Researcher: The site is a mostly helical surface where greasy side chains, including a tryptophan, lie among acidic and polar ones. How does a nanobody cover the greasy parts without stranding the polar groups? The target is a DUF1492 domain-containing protein from Selenomonas.

Target sequence: MATNVSAVISNMPKSPSPNNQKMESIIVRLADTEAEINADIDRLVTLKLEIMNTIWQVEDAKACAVLERRYHSFKSWEEIAAELNVSVRWVHKIHGKALEDVEKFLKKDREMH

Starting nanobody: QVKLEESGGGLVQAGGSLRLSCAASGRDVSMQVAGWFRQTPGKERELVAAINMSGPREHYADSVKGRFTISRDNAKSTVYLQMNSLKPEDTAVYYCAALFRDSGRPYWGPGTQVTVSS

Modelled complex:
């Protein structure tokens, strides 16, 4: 069952800000690729480590924690808020900022390659 | 070219501890991210823990949080997994894997068996 890809897609906010929409598209493509290569252990290992590497480029520890829970652990906004002992509104605010930081990293990485 | 080699696996009783090591050798390249995966027969390979090689960040699977600690020694190009309070469910082959900055692709070792008896 390819539940990881489905969980990522179904848990993403609908109609996010322009930055959220772009970053969600990138994350969805990575998650879709993961589902397509589940039988290829080499590609699976690569994808999981690359997702972690990308998330860890976010300097703000709180923002990084939100991204990890959302996109690697596939948790709901409510679960993330409870685990971090903050409001759901705060989680959404930090999430938007975190996606902006990831976008900057991905643009910089493409320019260097 | 680059090789990763795990060590420290073995047989241990439930409640015991093991420390796994993963040493990189070959040409001198910097690791970006390293992680430990485990696999039991008939199941998917699971990411157990991952560590940022240039910062303080770590990630753990929920099943091992509080019991396992990943660490690094960049001078030795080595990553460790301290496994405490081991359970029979932790029985698996453990694989070390890492992304290297220059190659852009992962390398992984042949794995080391960890067996936890009740």

Modeller: All structures and binding outcomes here are computed, and none has been measured. Numbering runs sequentially along each chain, without an antibody scheme. Initially, the binder's CDR2 surrounds target W56, CDR3 lies on T46, L49 and E50, and the framework covers I41 and V45. Each design is compared with the template, the best so far.

Researcher: Does the design with Q32->R, R57->H, L99->I and P106->V bind more tightly than the start?

Modeller: Yes, it is predicted to, and it becomes the template. In CDR1, Q32 only grazes target N53, whereas R32 lies against N53, Q57 and F105 and forms a salt bridge with D109. In CDR2, H57 keeps the arginine's packing on target W56 and C64 but loses its backbone hydrogen bonds. In CDR3, I99 adds target N53, and V106 adds L49 and E50. No single replacement can take the credit.

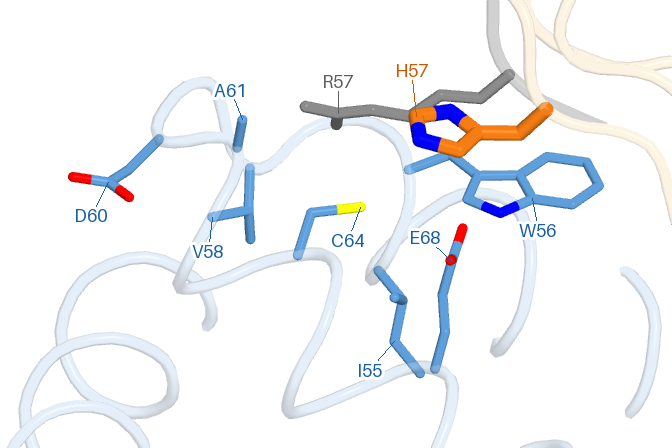
R57->H near target W56, C64 and E68, with the old side chain gray, the new one orange and target residues blue. Throughout, dashed lines are the polar contacts of just the one model drawn; the text counts only contacts that most of the models share.

Researcher: Is binding impaired by N52->Q, D102->L and S103->Y?

Modeller: No, predicted binding is preserved, and the template stays. Q52 adds a hydrogen bond to the backbone of target W56, while Y103 loses the serine's backbone bond to H113. L102 keeps its own bond to H113, plausibly because that uses the main chain.

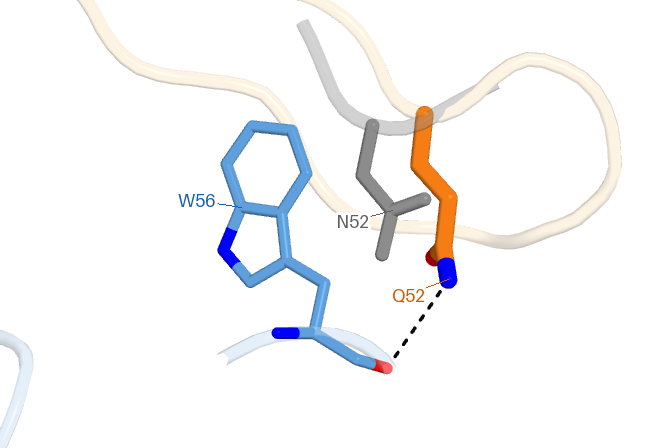
N52->Q beside target W56.

Researcher: Is the design with A50->T and G104->S better, worse or the same?

Modeller: Worse, by prediction. Binder T50 touches target L49 as well as W56, but binder H59 loses M52. Position 104 remains peripheral. Threonine may crowd a greasy spot that suits alanine, though its effect is not isolated.

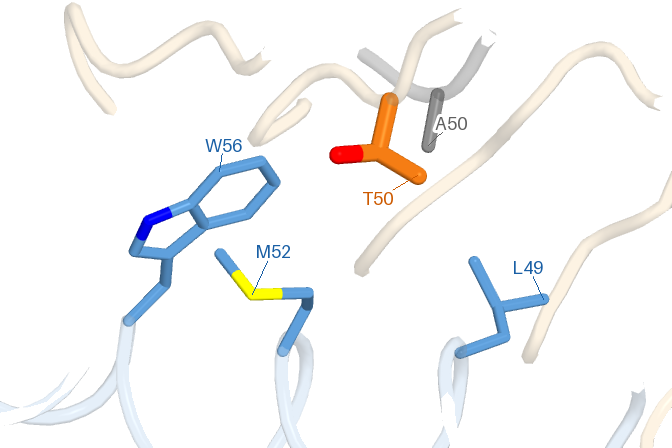
A50->T with target L49, M52 and W56.

Researcher: Does E58->N bind more tightly than the template?

Modeller: No, computed binding is essentially unchanged. Either side chain only brushes target W56, so the charge seems to matter little.

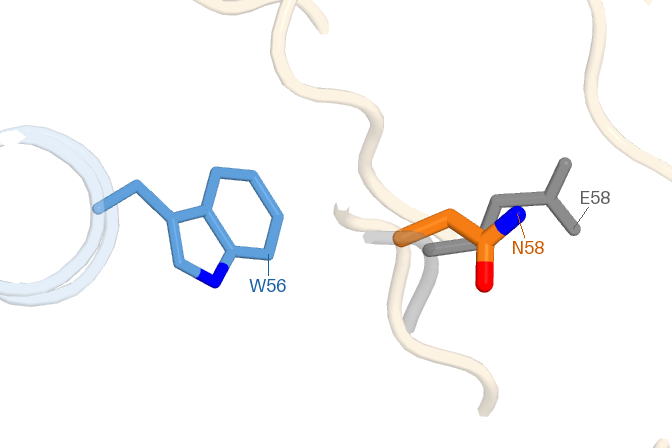
E58->N beside target W56.

Researcher: Do E58->A and I99->L impair binding?

Modeller: Yes, the prediction is weaker. The design has no reliable pose, so its contacts cannot explain why. Binder I99, lying on target L49, E50 and N53, has more to lose than E58, but leucine serves there in the starting design.

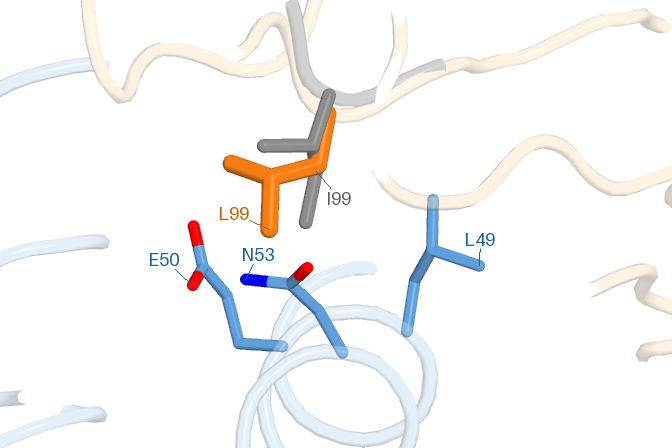
I99->L laid onto the earlier design's pose, with target L49, E50 and N53.

Researcher: How do G104->R and R105->K compare with the template?

Modeller: About the same in predicted binding, so neither is kept. R104 gains a salt bridge with target D109 but also approaches the like-charged R110, and K105 loses the arginine's contact with I37. These effects may cancel.

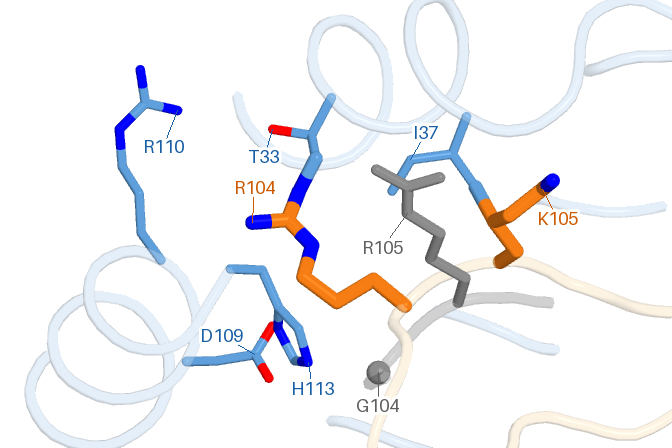
G104->R and R105->K with target I37, D109, R110 and H113.

Researcher: Do A50->S and N52->I tighten binding?

Modeller: No, predicted binding is far weaker. Both original residues rest on target W56, and the new design finds no dependable pose. A hydroxyl at 50 or a branched side chain at 52 may disturb that fit, but the two cannot be separated.

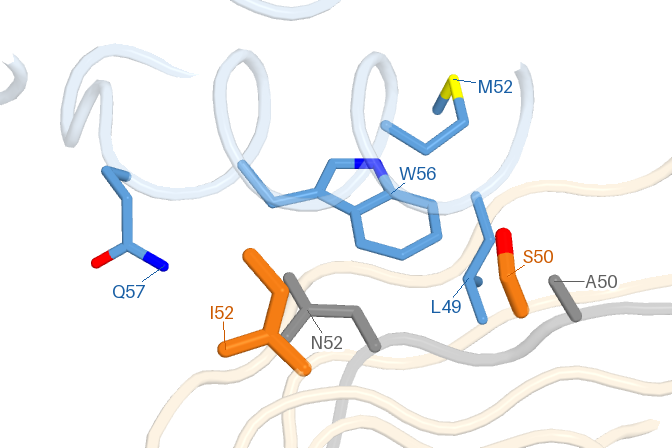
A50->S and N52->I with target L49, M52, W56 and Q57.

Researcher: Does D102->G impair binding?

Modeller: No, it is expected to hold level, and the template stays. The backbone hydrogen bond to target H113 fades to a glancing touch, which suggests it is dispensable.

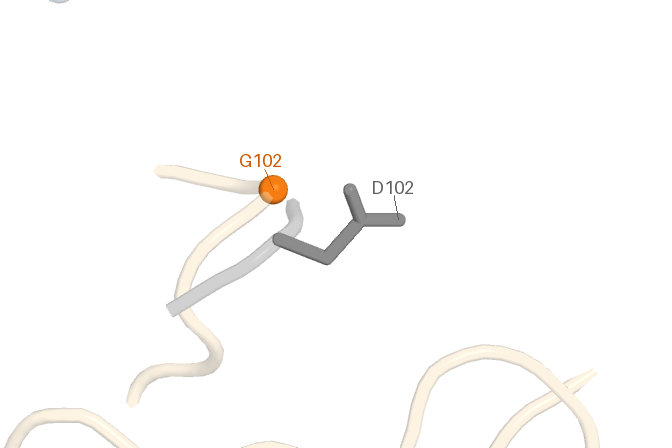
D102->G, with no target residue near enough to draw.

Researcher: Are V33->S and N52->S better, worse or the same?

Modeller: Better in the predictions, giving a new template. Binder S33 gives up valine's packing on target L49 but hydrogen-bonds to N53, while S52 still rests on W56. Binder W108 also gains a hydrogen bond to target T46. A small hydroxyl plausibly suits the amide of N53, although either serine could be responsible.

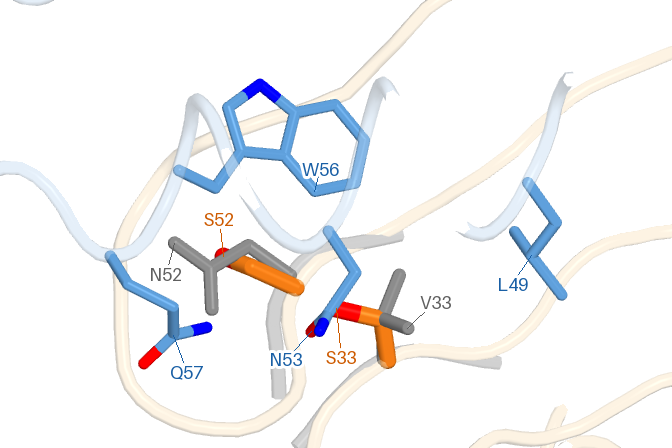
V33->S and N52->S with target L49, N53 and W56.

Researcher: Does the design with R32->S, I51->V, H59->M and V106->N bind more tightly?

Modeller: No, modelled binding is weaker. S32 hydrogen-bonds to target N53 but cannot reach Q57, F105 or D109. M59 loses target M52, and N106 hardly meets T46 and E50, which valine covers. Position 51 stays marginal. The cost probably comes from some combination of these losses.

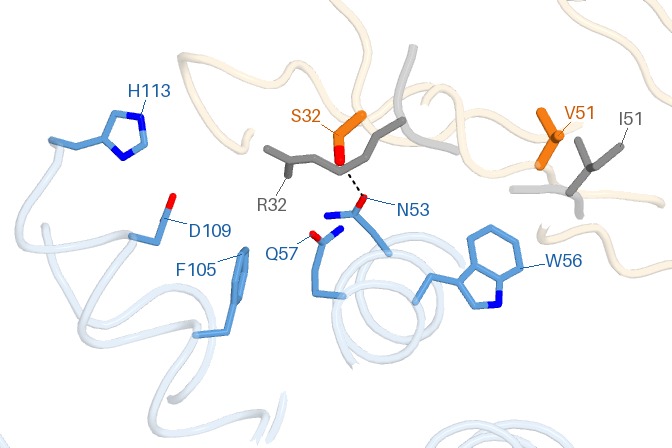
R32->S and I51->V with target N53, W56, Q57, F105 and D109.

Researcher: Is binding impaired by A34->P?

Modeller: Yes, severely, according to the prediction. Alanine scarcely touches target L49 and proline makes no steady contact, yet binder R32 loses target Q57, V106 loses E50, and H57 loses a hydrogen bond to E68. Proline lacks a backbone NH and restricts the chain, so it may distort the strand supporting the binding face.

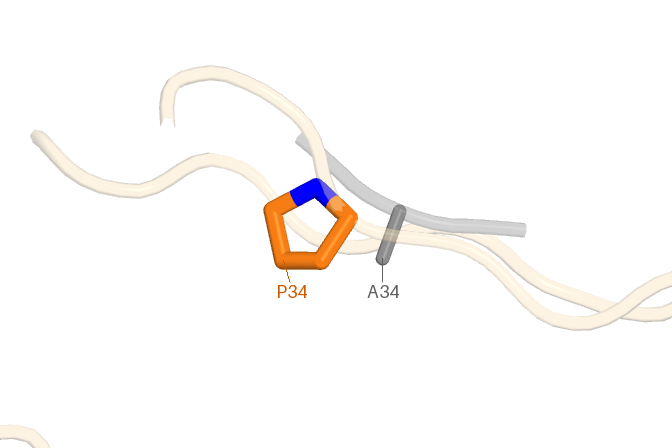
A34->P, with no target residue near enough to draw.

Researcher: Where do G55->Y, E58->W and H59->L stand against the template?

Modeller: They are predicted to be better, and all are carried forward. Y55 lies against target V58 and E59, where glycine offers no stable contact. L59 covers target M52, W56 and H72 as histidine does, and W58 remains marginal. Binder H57 trades its bond to target E68 for bonds to the backbone of V58 and E59. Wider coverage of this target loop is a plausible reason for the gain.

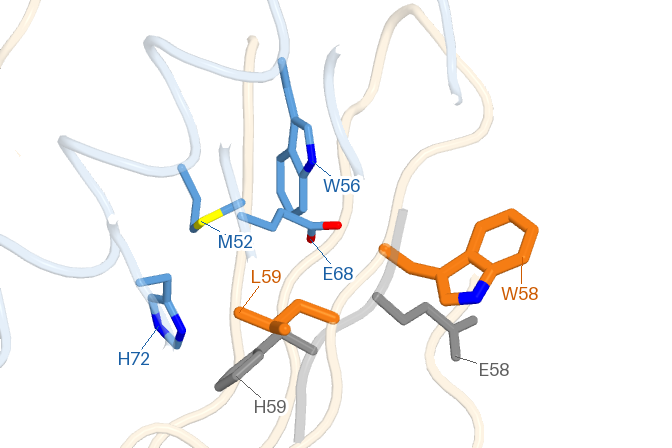
H59->L and E58->W with target M52, W56, E68 and H72.

Researcher: Does R105->P bind more tightly?

Modeller: No, the prediction is essentially unchanged, so arginine stays. Proline gains contact with target I37, and the neighbouring CDR3 backbone bonds to N53 and Q57. Binder R32 meanwhile loses its packing on target N53, Q57 and F105, so this looks like an even exchange.

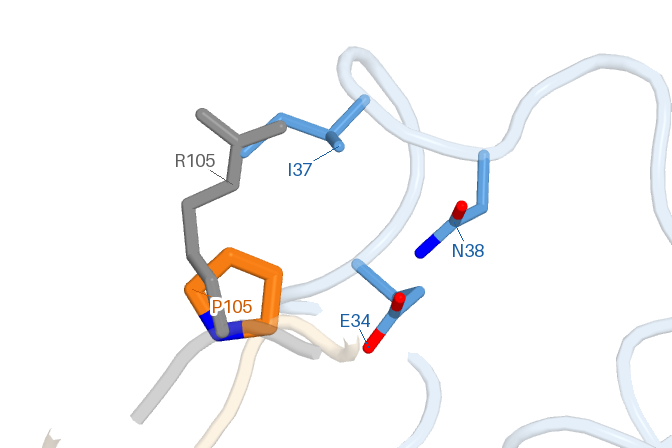
R105->P with target E34, I37 and N38.

Researcher: Does V29->F impair binding?

Modeller: No, computed binding is preserved, and the template stands. Neither side chain at this CDR1 position touches the target consistently.

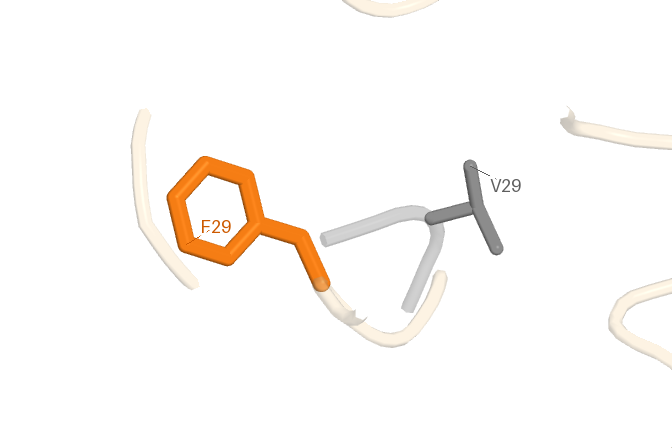
V29->F, with no target residue near enough to draw.

Researcher: Are R32->N, S33->V, H57->R and L59->H better, worse or the same?

Modeller: Worse, as modelled. N32 hydrogen-bonds to target N53 but abandons Q57 and F105, while V33 trades its N53 bond for packing on L49. R57 and H59 add hydrogen bonds to the target's W56 backbone and H72, respectively, but binder Y55 leaves V58 and E59. The new bonds apparently do not make up for the lost coverage.

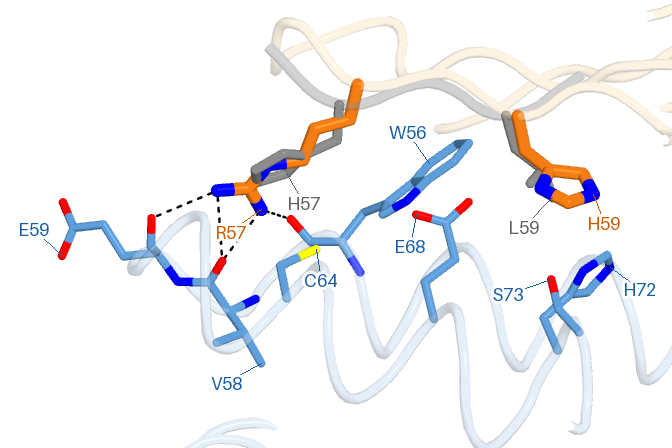
H57->R and L59->H with target W56, V58, E59, C64 and H72.

Researcher: Does S54->R bind more tightly than the template?

Modeller: Yes, it is predicted to, and it is kept. Neither residue contacts the target steadily, so the contacts do not explain the gain. Long-range attraction to the acidic surface is only a possibility.

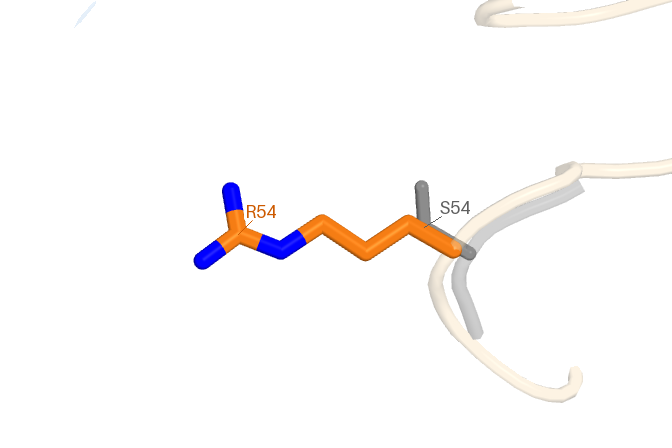
S54->R, with no target residue near enough to draw.

Researcher: Which design is best overall?

Modeller: That last one, which has a confidently modelled interface and is predicted to bind far better than the start.

Final nanobody: QVKLEESGGGLVQAGGSLRLSCAASGRDVSMRSAGWFRQTPGKERELVAAISMRYPHWLYADSVKGRFTISRDNAKSTVYLQMNSLKPEDTAVYYCAAIFRDSGRVYWGPGTQVTVSS

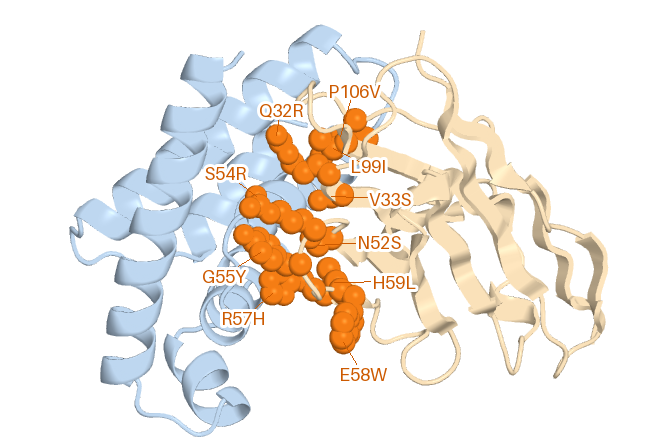
The final complex, with the target pale blue, the binder pale orange and side chains that differ from the start as orange spheres.

Researcher: What does this target want from a binder?

Modeller: The predictions favor surrounding target W56 with small binder residues, A50 and S52, alongside H57 and L59, with an aromatic Y55 reaching the adjacent loop. They favor a long cationic side chain at binder position 32, spanning target N53, F105 and D109, and a small hydrogen-bonding one at 33. Branched hydrophobic residues at binder positions 99 and 106 cover target T46, L49 and E50, while framework F37 and W108 cover V45. Most of these preferences are inferred from grouped replacements, whereas arginine at 54 helps on its own.

Binder positions 29, 58 and 102 appear more tolerant. The predictions argue against proline at 34 and, less certainly, against shortening R32 or putting a hydroxyl at 50. An extra hydrogen bond or salt bridge is no guarantee of better predicted binding when packing is lost or a like charge sits nearby.